Tuning a minibinder against a Salinicola protein

The target was a nuclear transport factor 2 family protein from Salinicola, possibly a single domain of it.

Target sequence: MKDWSEDSTLLTVLAERERRLHQPIVRRSPKAICQYLHPDFYEVGRSGQHYTRDDVLKSAYEDQASLDIRIHAEEYYCLRLSAHSALLFYRSANLRSDGSCERWARRCSLWWLTSGGWQLRFHQGAPI

Starting binder sequence: DEEDELLQQFIEMVMLPIDSLQNSPDAHSPSVKIIIKPLQTGLKLLQEKQRERKREKRRRKQQ

This is the structural model for those sequences.
């Protein structure tokens, strides 16, 4: 597994950007959302529901309580597809106040390199 | 083998959206088509890695 994720610089860059998107302060910031999410961002959530960047922005403007959920993420793997695109895989969970993890999911993110930097174009989670 | 299990999970994670997007009412829209292609590339690369691992395991067994 480690050998096929040979682009360690890209892995580091994309995993850090993914981790920032997990932070409540970023998830509540329309400016940050537009910096990290491609305008045509599309997501299929754990339940099979579909979300766009506008849906993410709407949640931030509405100051939804779910944005405060703490996310733990680990086991990042990067698969470069081209000079301008890559897949990032990882597993995540909701971190409870007692330190326990729940709602584990396997995650897949498609990142695109645009003139504004790497932006998340597509994301999917699936329950483990 | 833990690596084989993860690789299969990644393959399934990429196959699911490809299938869902291709069967959607929006399948022919440029916005949907543009994300299907890189997902298909990722699937091909992952499947090639899986086949390589199977070949290596068979080779070791024959030794």
């Amino acid at each position: 597994m480690k050998d096929w994720s040979e682009d360690s610089t890209l892995l580091t860059v994309l995993a850090e950007r993914e981790r920032r998107l997990h932070q409540p302060i970023v998830r509540r910031s329309p400016k940050a959302i537009c910096q990290y999410l491609h305008p045509d961002f599309y997501e299929v959530g754990r339940s099979g529901q579909h979300y766009t960047r506008d849906d993410v922005l709407k949640s931030a403007y509405e100051d939804q309580a779910s944005l405060d959920i703490r996310i733990h993420a680990e086991e990042y793997y990067c698969l470069r597809l081209s000079a301008h695109s890559a897949l990032l895989f990882y597993r995540s969970a909701n971190l409870r106040s007692d330190g326990s993890c729940e709602r584990w999911a396997r995650r897949c993110s498609l990142w695109w390199l645009t003139s504004g930097g790497w932006q998340l174009r597509f994301h999917q989670g699936a329950p483990i | 083998d833990e690596e084989d299990e993860l690789l299969q999970q990644f393959i399934e994670m990429v196959m699911l959206p490809i299938d869902s997007l291709q069967n959607s009412p929006d399948a022919h829209s440029p916005s949907v088509k543009i994300i299907i292609k890189p997902l298909q590339t990722g699937l091909k690369l992952l499947q090639e890695k899986q086949r390589e691992r199977k070949r290596e395991k068979r080779r070791r067994k024959q030794q």

Nobody measured binding here; every structure and outcome was a computer prediction.

Let's begin with L45Y in the binder, where the predicted verdict was that binding worsened. L45, on the binder's second helix, had rested against the target's L79. Tyrosine kept that contact and added a hydrogen bond to the target's E6, while the binder's T41 came away from the target's L81. Perhaps the rigid ring fitted less comfortably than leucine, and an added hydrogen bond need not pay for a poorer fit. The starting design remained the parent, the best design so far and the basis for the next mutant.

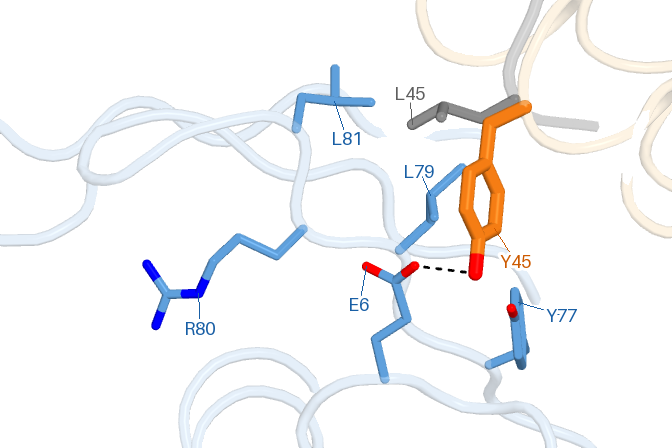
L45Y is shown near the target's E6, L79 and L81, with the old side chain in gray, the new one in orange and target residues in blue. Dashes in these pictures mark polar contacts in a single prediction; only those that persist from model to model count as bonds in the text.

The L45F+L46M mutant was predicted to bind the target worse. Both of these neighboring binder leucines had leaned on the target's L79. Their replacements still did, with phenylalanine also reaching the target's W4 and methionine its F89, and the binder's T41 again lost its contact. So more hydrophobic contact did not make a better design. A ring at position 45 was once more a suspect, but we could not separate the two mutations, and neither was kept.

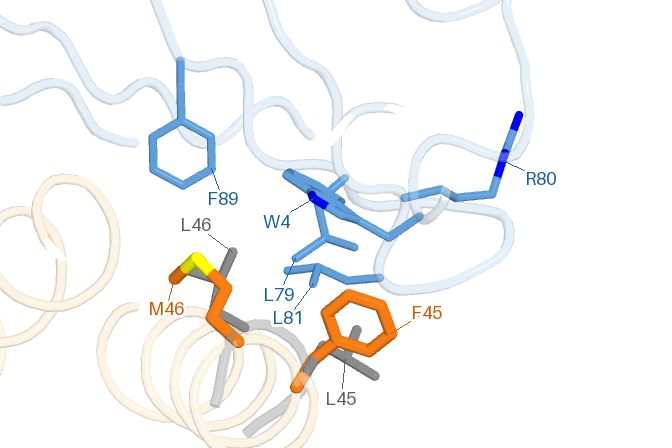
L45F+L46M is shown with the target's W4, L79 and F89.

Grafting E3L onto the parent left its modelled grip about the same. Near the start of the binder's first helix, E3 had made a hydrogen bond to the backbone of the target's M1. Leucine cannot do that, and lay against the target's W4 instead, apparently an even trade. Notice that the binder's T41 lost the target's L81 here too, so that loss alone was a poor explanation for the earlier setbacks. The parent stayed as it was.

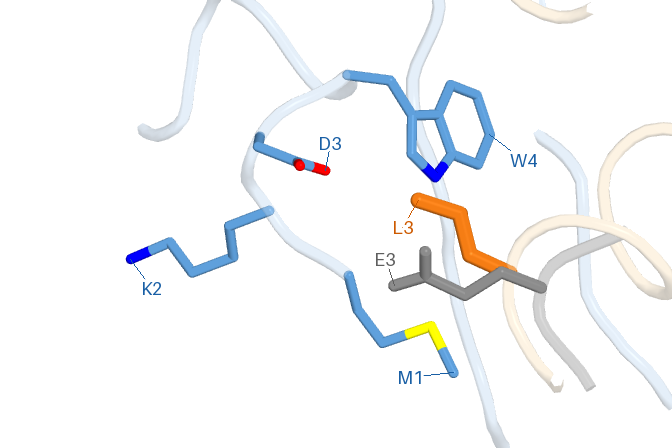
E3L is shown beside the target's M1, K2, D3 and W4.

For P38V, the computed verdict was that binding held steady. The binder's P38 sat in the second helix against the target's L110, and valine, another small nonpolar residue, took over that job. Elsewhere, the binder's M13 and L21 picked up the target's F89 and F122, respectively, its D26 formed a hydrogen bond to the target's Y42, and its T41 lost contact. These shifts added up to no clear benefit, and valine was not retained.

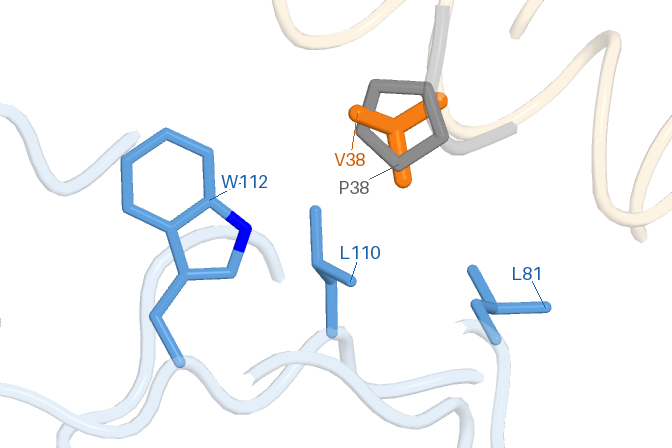
P38V is shown among the target's L81, L110 and W112.

The L7I mutant was expected to bind about as well as the parent. L7, in the binder's first helix, had only grazed the target's M1, and isoleucine found no lasting partner at all. There was probably little to lose at so peripheral a position. We stayed with leucine.

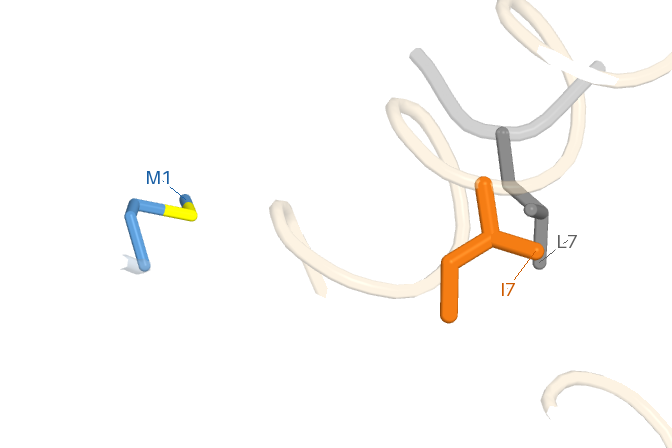
L7I is shown with the target's M1.

Putting L6E into the parent made little difference to its predicted hold. The binder's L6, also in the first helix, had nestled against the target's M1 and Y77. Glutamate gave up that packing and brought a negative charge close to the target's E75. Meanwhile the binder's M13 gained the target's F89, and its K49 left the target's W4. You might expect a penalty for the like charges, and the contacts did not explain why none appeared. The mutation was set aside.

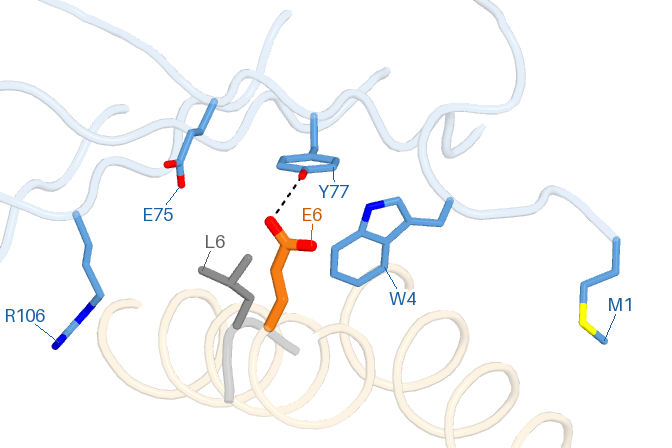
L6E is shown near the target's M1, E75 and Y77.

With L45M, the prediction was again steady binding. Methionine lay against the target's L79 just as leucine had, although the binder's L21 slipped off the target's Y42. Set beside the tyrosine result, this suggested that binder position 45 accepted a flexible, leucine-sized chain more readily than an aromatic ring. It offered no advantage, so the parent kept L45.

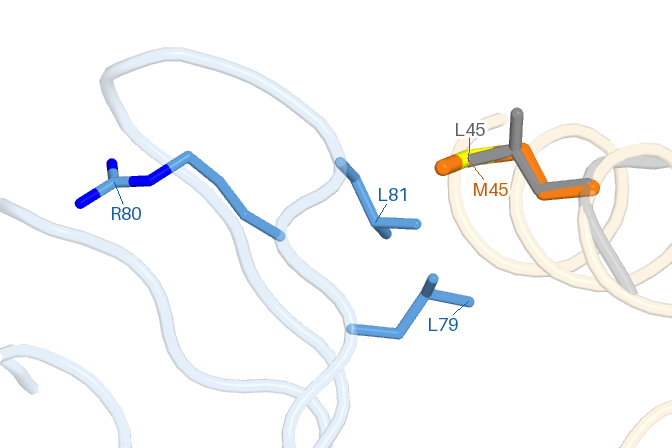
L45M is shown against the target's L79, R80 and L81.

The L45F+L46Y mutant was predicted to bind far worse. Like the leucines they replaced, both binder rings touched the target's L79, and the tyrosine extended to the target's W4 and F89. No contact disappeared, so the contacts alone did not account for a drop this large. One reading was that adjacent rings were too bulky for the helix to settle well. The earlier pair had also contained F45, so tyrosine looked less suitable than methionine at position 46, at least in that company. Both mutations were discarded.

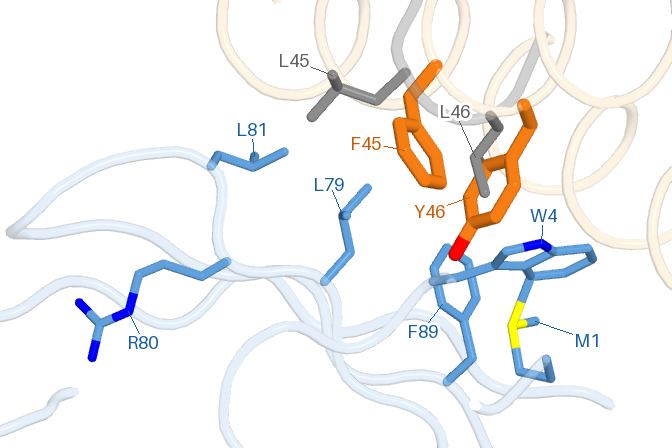
L45F+L46Y is shown with the target's W4, L79 and F89.

Introducing L7G left the computed grip essentially unchanged. The binder's faint contact with the target's M1 became an equally faint one with W4. The binder's M13 and L21 gained the target's F89 and F122, while its T41 lost L81. Glycine has no side chain and tends to destabilize helices, so its tolerance here strengthened the idea that position 7 carried little load. The parent was unchanged.

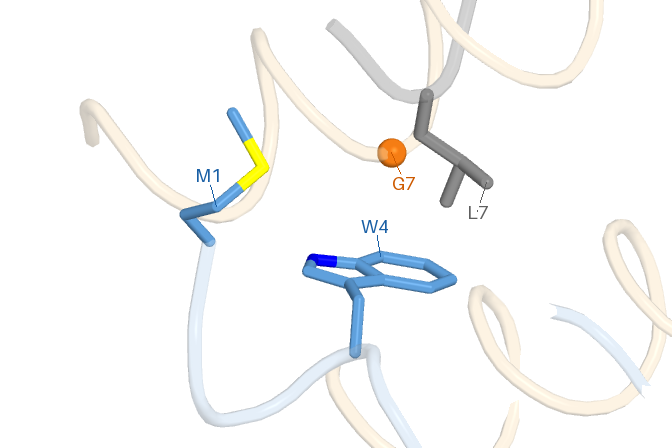
L7G is shown near the target's M1 and W4.

For E3D+F10D, the predicted verdict was weaker binding. The binder's F10, on the first helix, had been tucked among the target's M1, W4, Y77, F89 and R106. Aspartate still touched F89 and formed salt bridges with the target's K2 and R106, but lost the rest of that packing. At binder position 3, the shorter acid gave up the backbone hydrogen bond and sat near the target's own D3, a like charge.

There were smaller shifts as well: the binder's M13 reached the target's G125 and A126, its L46 reached F89, and its T41 lost contact. Plausibly, salt bridges could not replace a ring in a largely aromatic pocket, though repulsion at position 3 may have shared the blame. Neither mutation went forward.

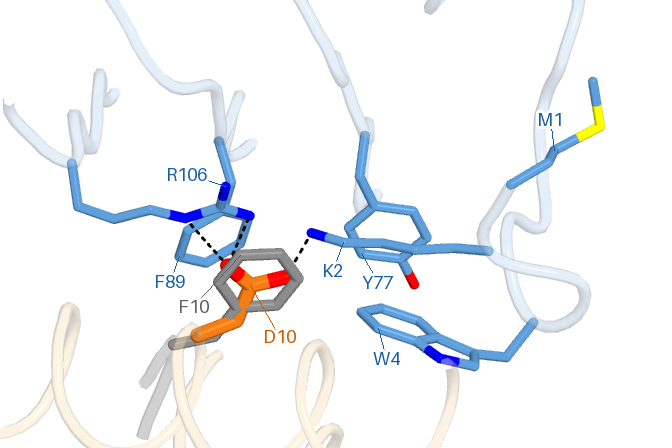
F10D is shown among the target's K2, W4, Y77, F89 and R106.

The L21W+L46V mutant was modelled as binding far worse. On the first helix, the binder's L21 had rested on the target's Y42, whereas tryptophan lay against V44 and F122. On the second, the shorter valine hardly reached the target's L79. The binder's S31 also lost its hydrogen bonds to the target's R121, and its T41 lost L81. The big ring may have displaced the second helix, or valine may have left it poorly supported; this pair could not tell us which. We kept both leucines.

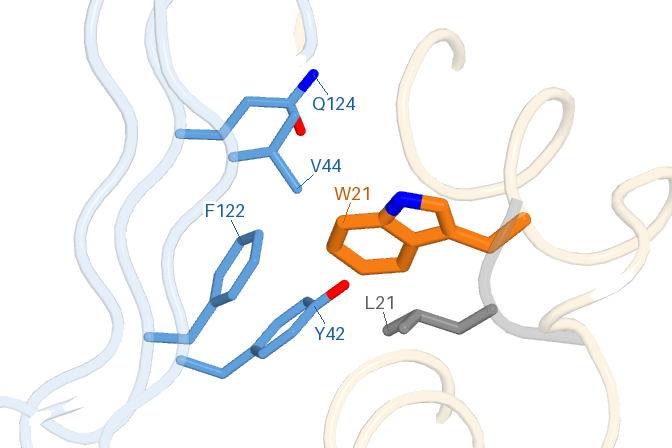
L21W is shown with the target's Y42, V44 and F122.

Grafting P38D onto the parent improved its predicted grip. The binder's proline had contacted the target's L110. Aspartate preserved that contact, added the target's L81, and formed hydrogen bonds with the target's S85 and W112. A serine hydroxyl and a tryptophan ring NH can both donate to a carboxylate, so this seemingly greasy patch had something to offer a short acid. Valine had also removed the proline, without benefit, which pointed to the new polar interactions as the likely cause. The P38D design became the parent.

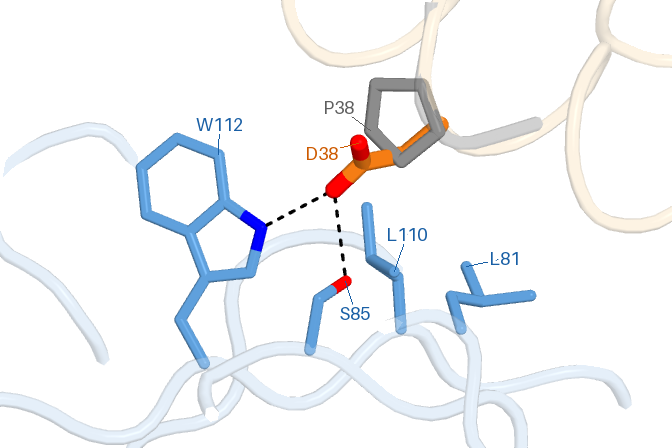
P38D is shown among the target's L81, S85, L110 and W112.

On this new parent, the computed verdict for T41Y was steady binding. The binder's T41, a helical turn beyond D38, touched the target's L81, and tyrosine did the same without finding another partner. The extra bulk seemed to be accommodated but unused, and threonine stayed.

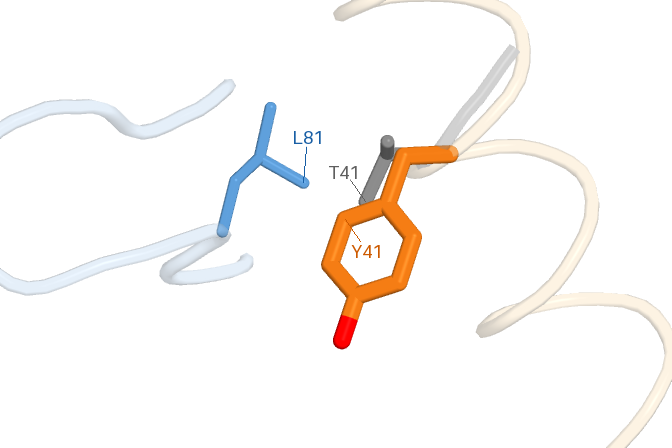
T41Y is shown beside the target's L81.

The E3L mutant, now carrying D38, was expected to bind about as well as its parent. In this background the binder's E3 sat close to the target's negatively charged D3. Leucine removed that pairing and again touched the target's W4. Getting the same answer in both backgrounds suggested that this end of the helix had little influence, and the mutation was not adopted.

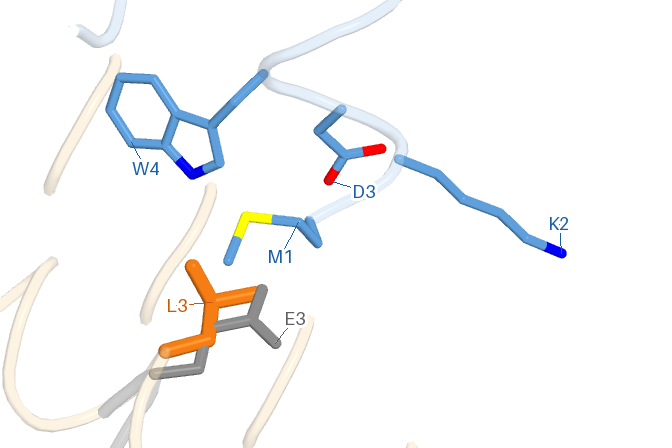
E3L is shown near the target's D3 and W4.

Adding V14A+D26E left the modelled hold about where it was. The binder's V14, in the first helix, had pressed against the target's F89, which alanine only brushed. In the binder's loop, D26 had skimmed the target's Y42, and glutamate skimmed both Y42 and H50. The binder's L46 gained F89, while its M13 lost the target's C108. Perhaps L46 made up for the smaller side chain at position 14. The parent stood.

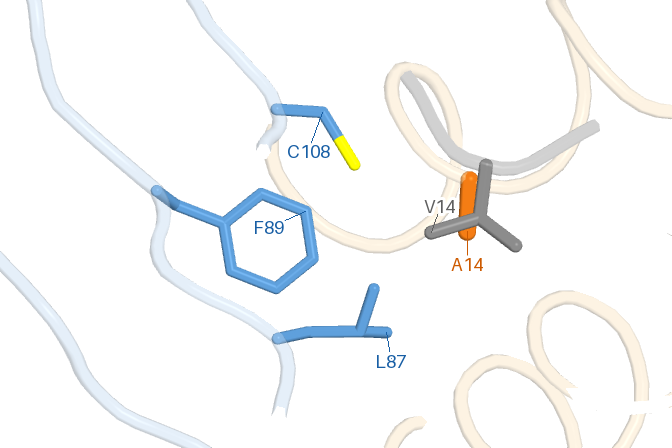
V14A is shown with the target's L87, F89 and C108.

For F10W+L16H, the predicted verdict was little change. Tryptophan occupied the same pocket as the binder's phenylalanine, against the target's W4, Y77 and F89. Farther along the first helix, histidine turned a glancing contact with the target's Q124 into a hydrogen bond, and the binder's L46 again gained F89. The result fitted the idea that position 10 suited an aromatic ring, although the mutations could have offset each other. Neither was carried forward.

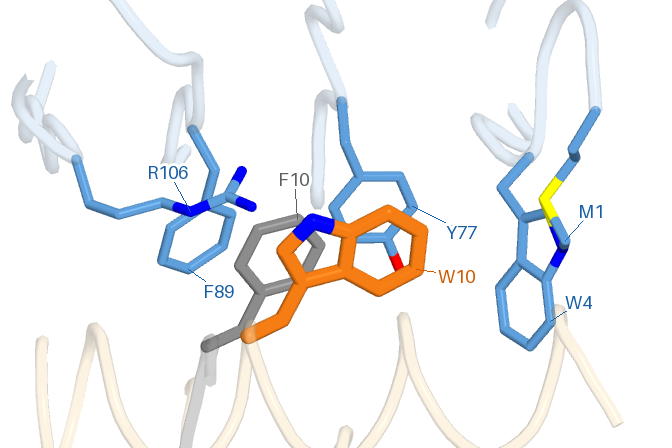
F10W is shown among the target's W4, Y77 and F89.

The P17S+S20T mutant was predicted to bind the target better. In the binder's first helix, P17 had lain against the target's F122 and Q124. Serine held on to F122 and formed a hydrogen bond with Q124. The binder's S20 had scarcely reached the target's H50, whereas threonine, with its extra methyl group, settled against the target's V44. The binder's M13 also spread onto the target's Q124, G125 and A126.

Replacing proline restores a backbone NH and may have let the helix sit more naturally along the target's strands. That was an inference, and the credit belonged to the pair, since neither mutation was tried alone. Both were kept.

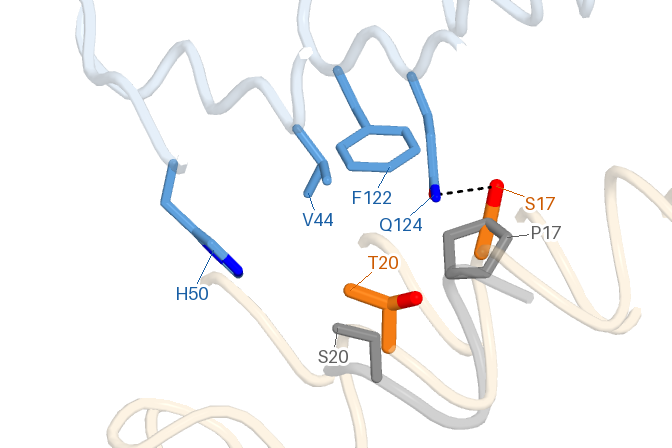
P17S+S20T is shown with the target's V44, H50, F122 and Q124.

That made P17S+S20T+P38D the best design overall. It was predicted to bind far better than the starting design, and its interface was modelled with confidence.

Final binder sequence: DEEDELLQQFIEMVMLSIDTLQNSPDAHSPSVKIIIKDLQTGLKLLQEKQRERKREKRRRKQQ

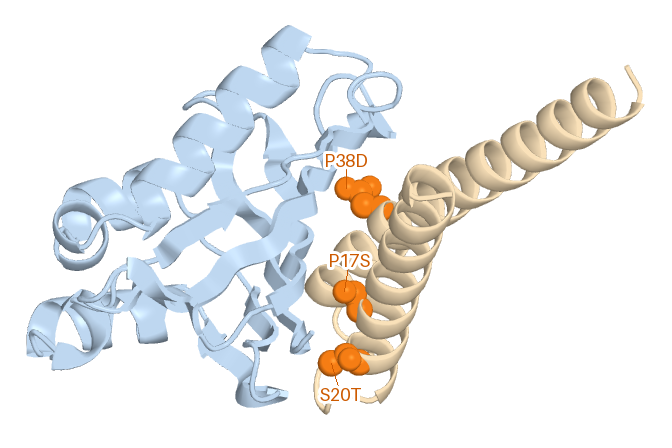
The final complex is shown with the target in pale blue, the binder in pale orange and the side chains that differ from the start as orange spheres.

So what did this target want from a binder? The predictions favored two helices laying mostly hydrophobic side chains across its strands. On the binder's first helix, that meant an aromatic ring at position 10 for the target's W4, Y77 and F89, methionine at 13 along R106 to C108 and Q124 to A126, and leucine at 21 against Y42 and F122. On the second, it meant isoleucines at 34 and 35 near the target's W112 and F122, and leucines at 45 and 46 over L79, with methionine tolerated at 45. Of these, positions 13, 34 and 35 were never varied, so their roles rested on contacts alone.

The predicted gains came from small polar side chains that combined packing with hydrogen bonding: aspartate at binder position 38 for the target's S85 and W112, and serine at 17 together with threonine at 20 for Q124 and V44. The binder's Q9 and S31 supplied further hydrogen bonds, to the target's R106 and R121, while binder positions 3, 6, 7 and 41 tolerated the single changes tried. The predictions argued against aromatic rings at 45, especially with another at 46, against acids shortened or introduced as in E3D+F10D, and against tryptophan at 21 paired with valine at 46. Throughout, they favored a side chain that matched its patch of the target over one that simply touched more of it.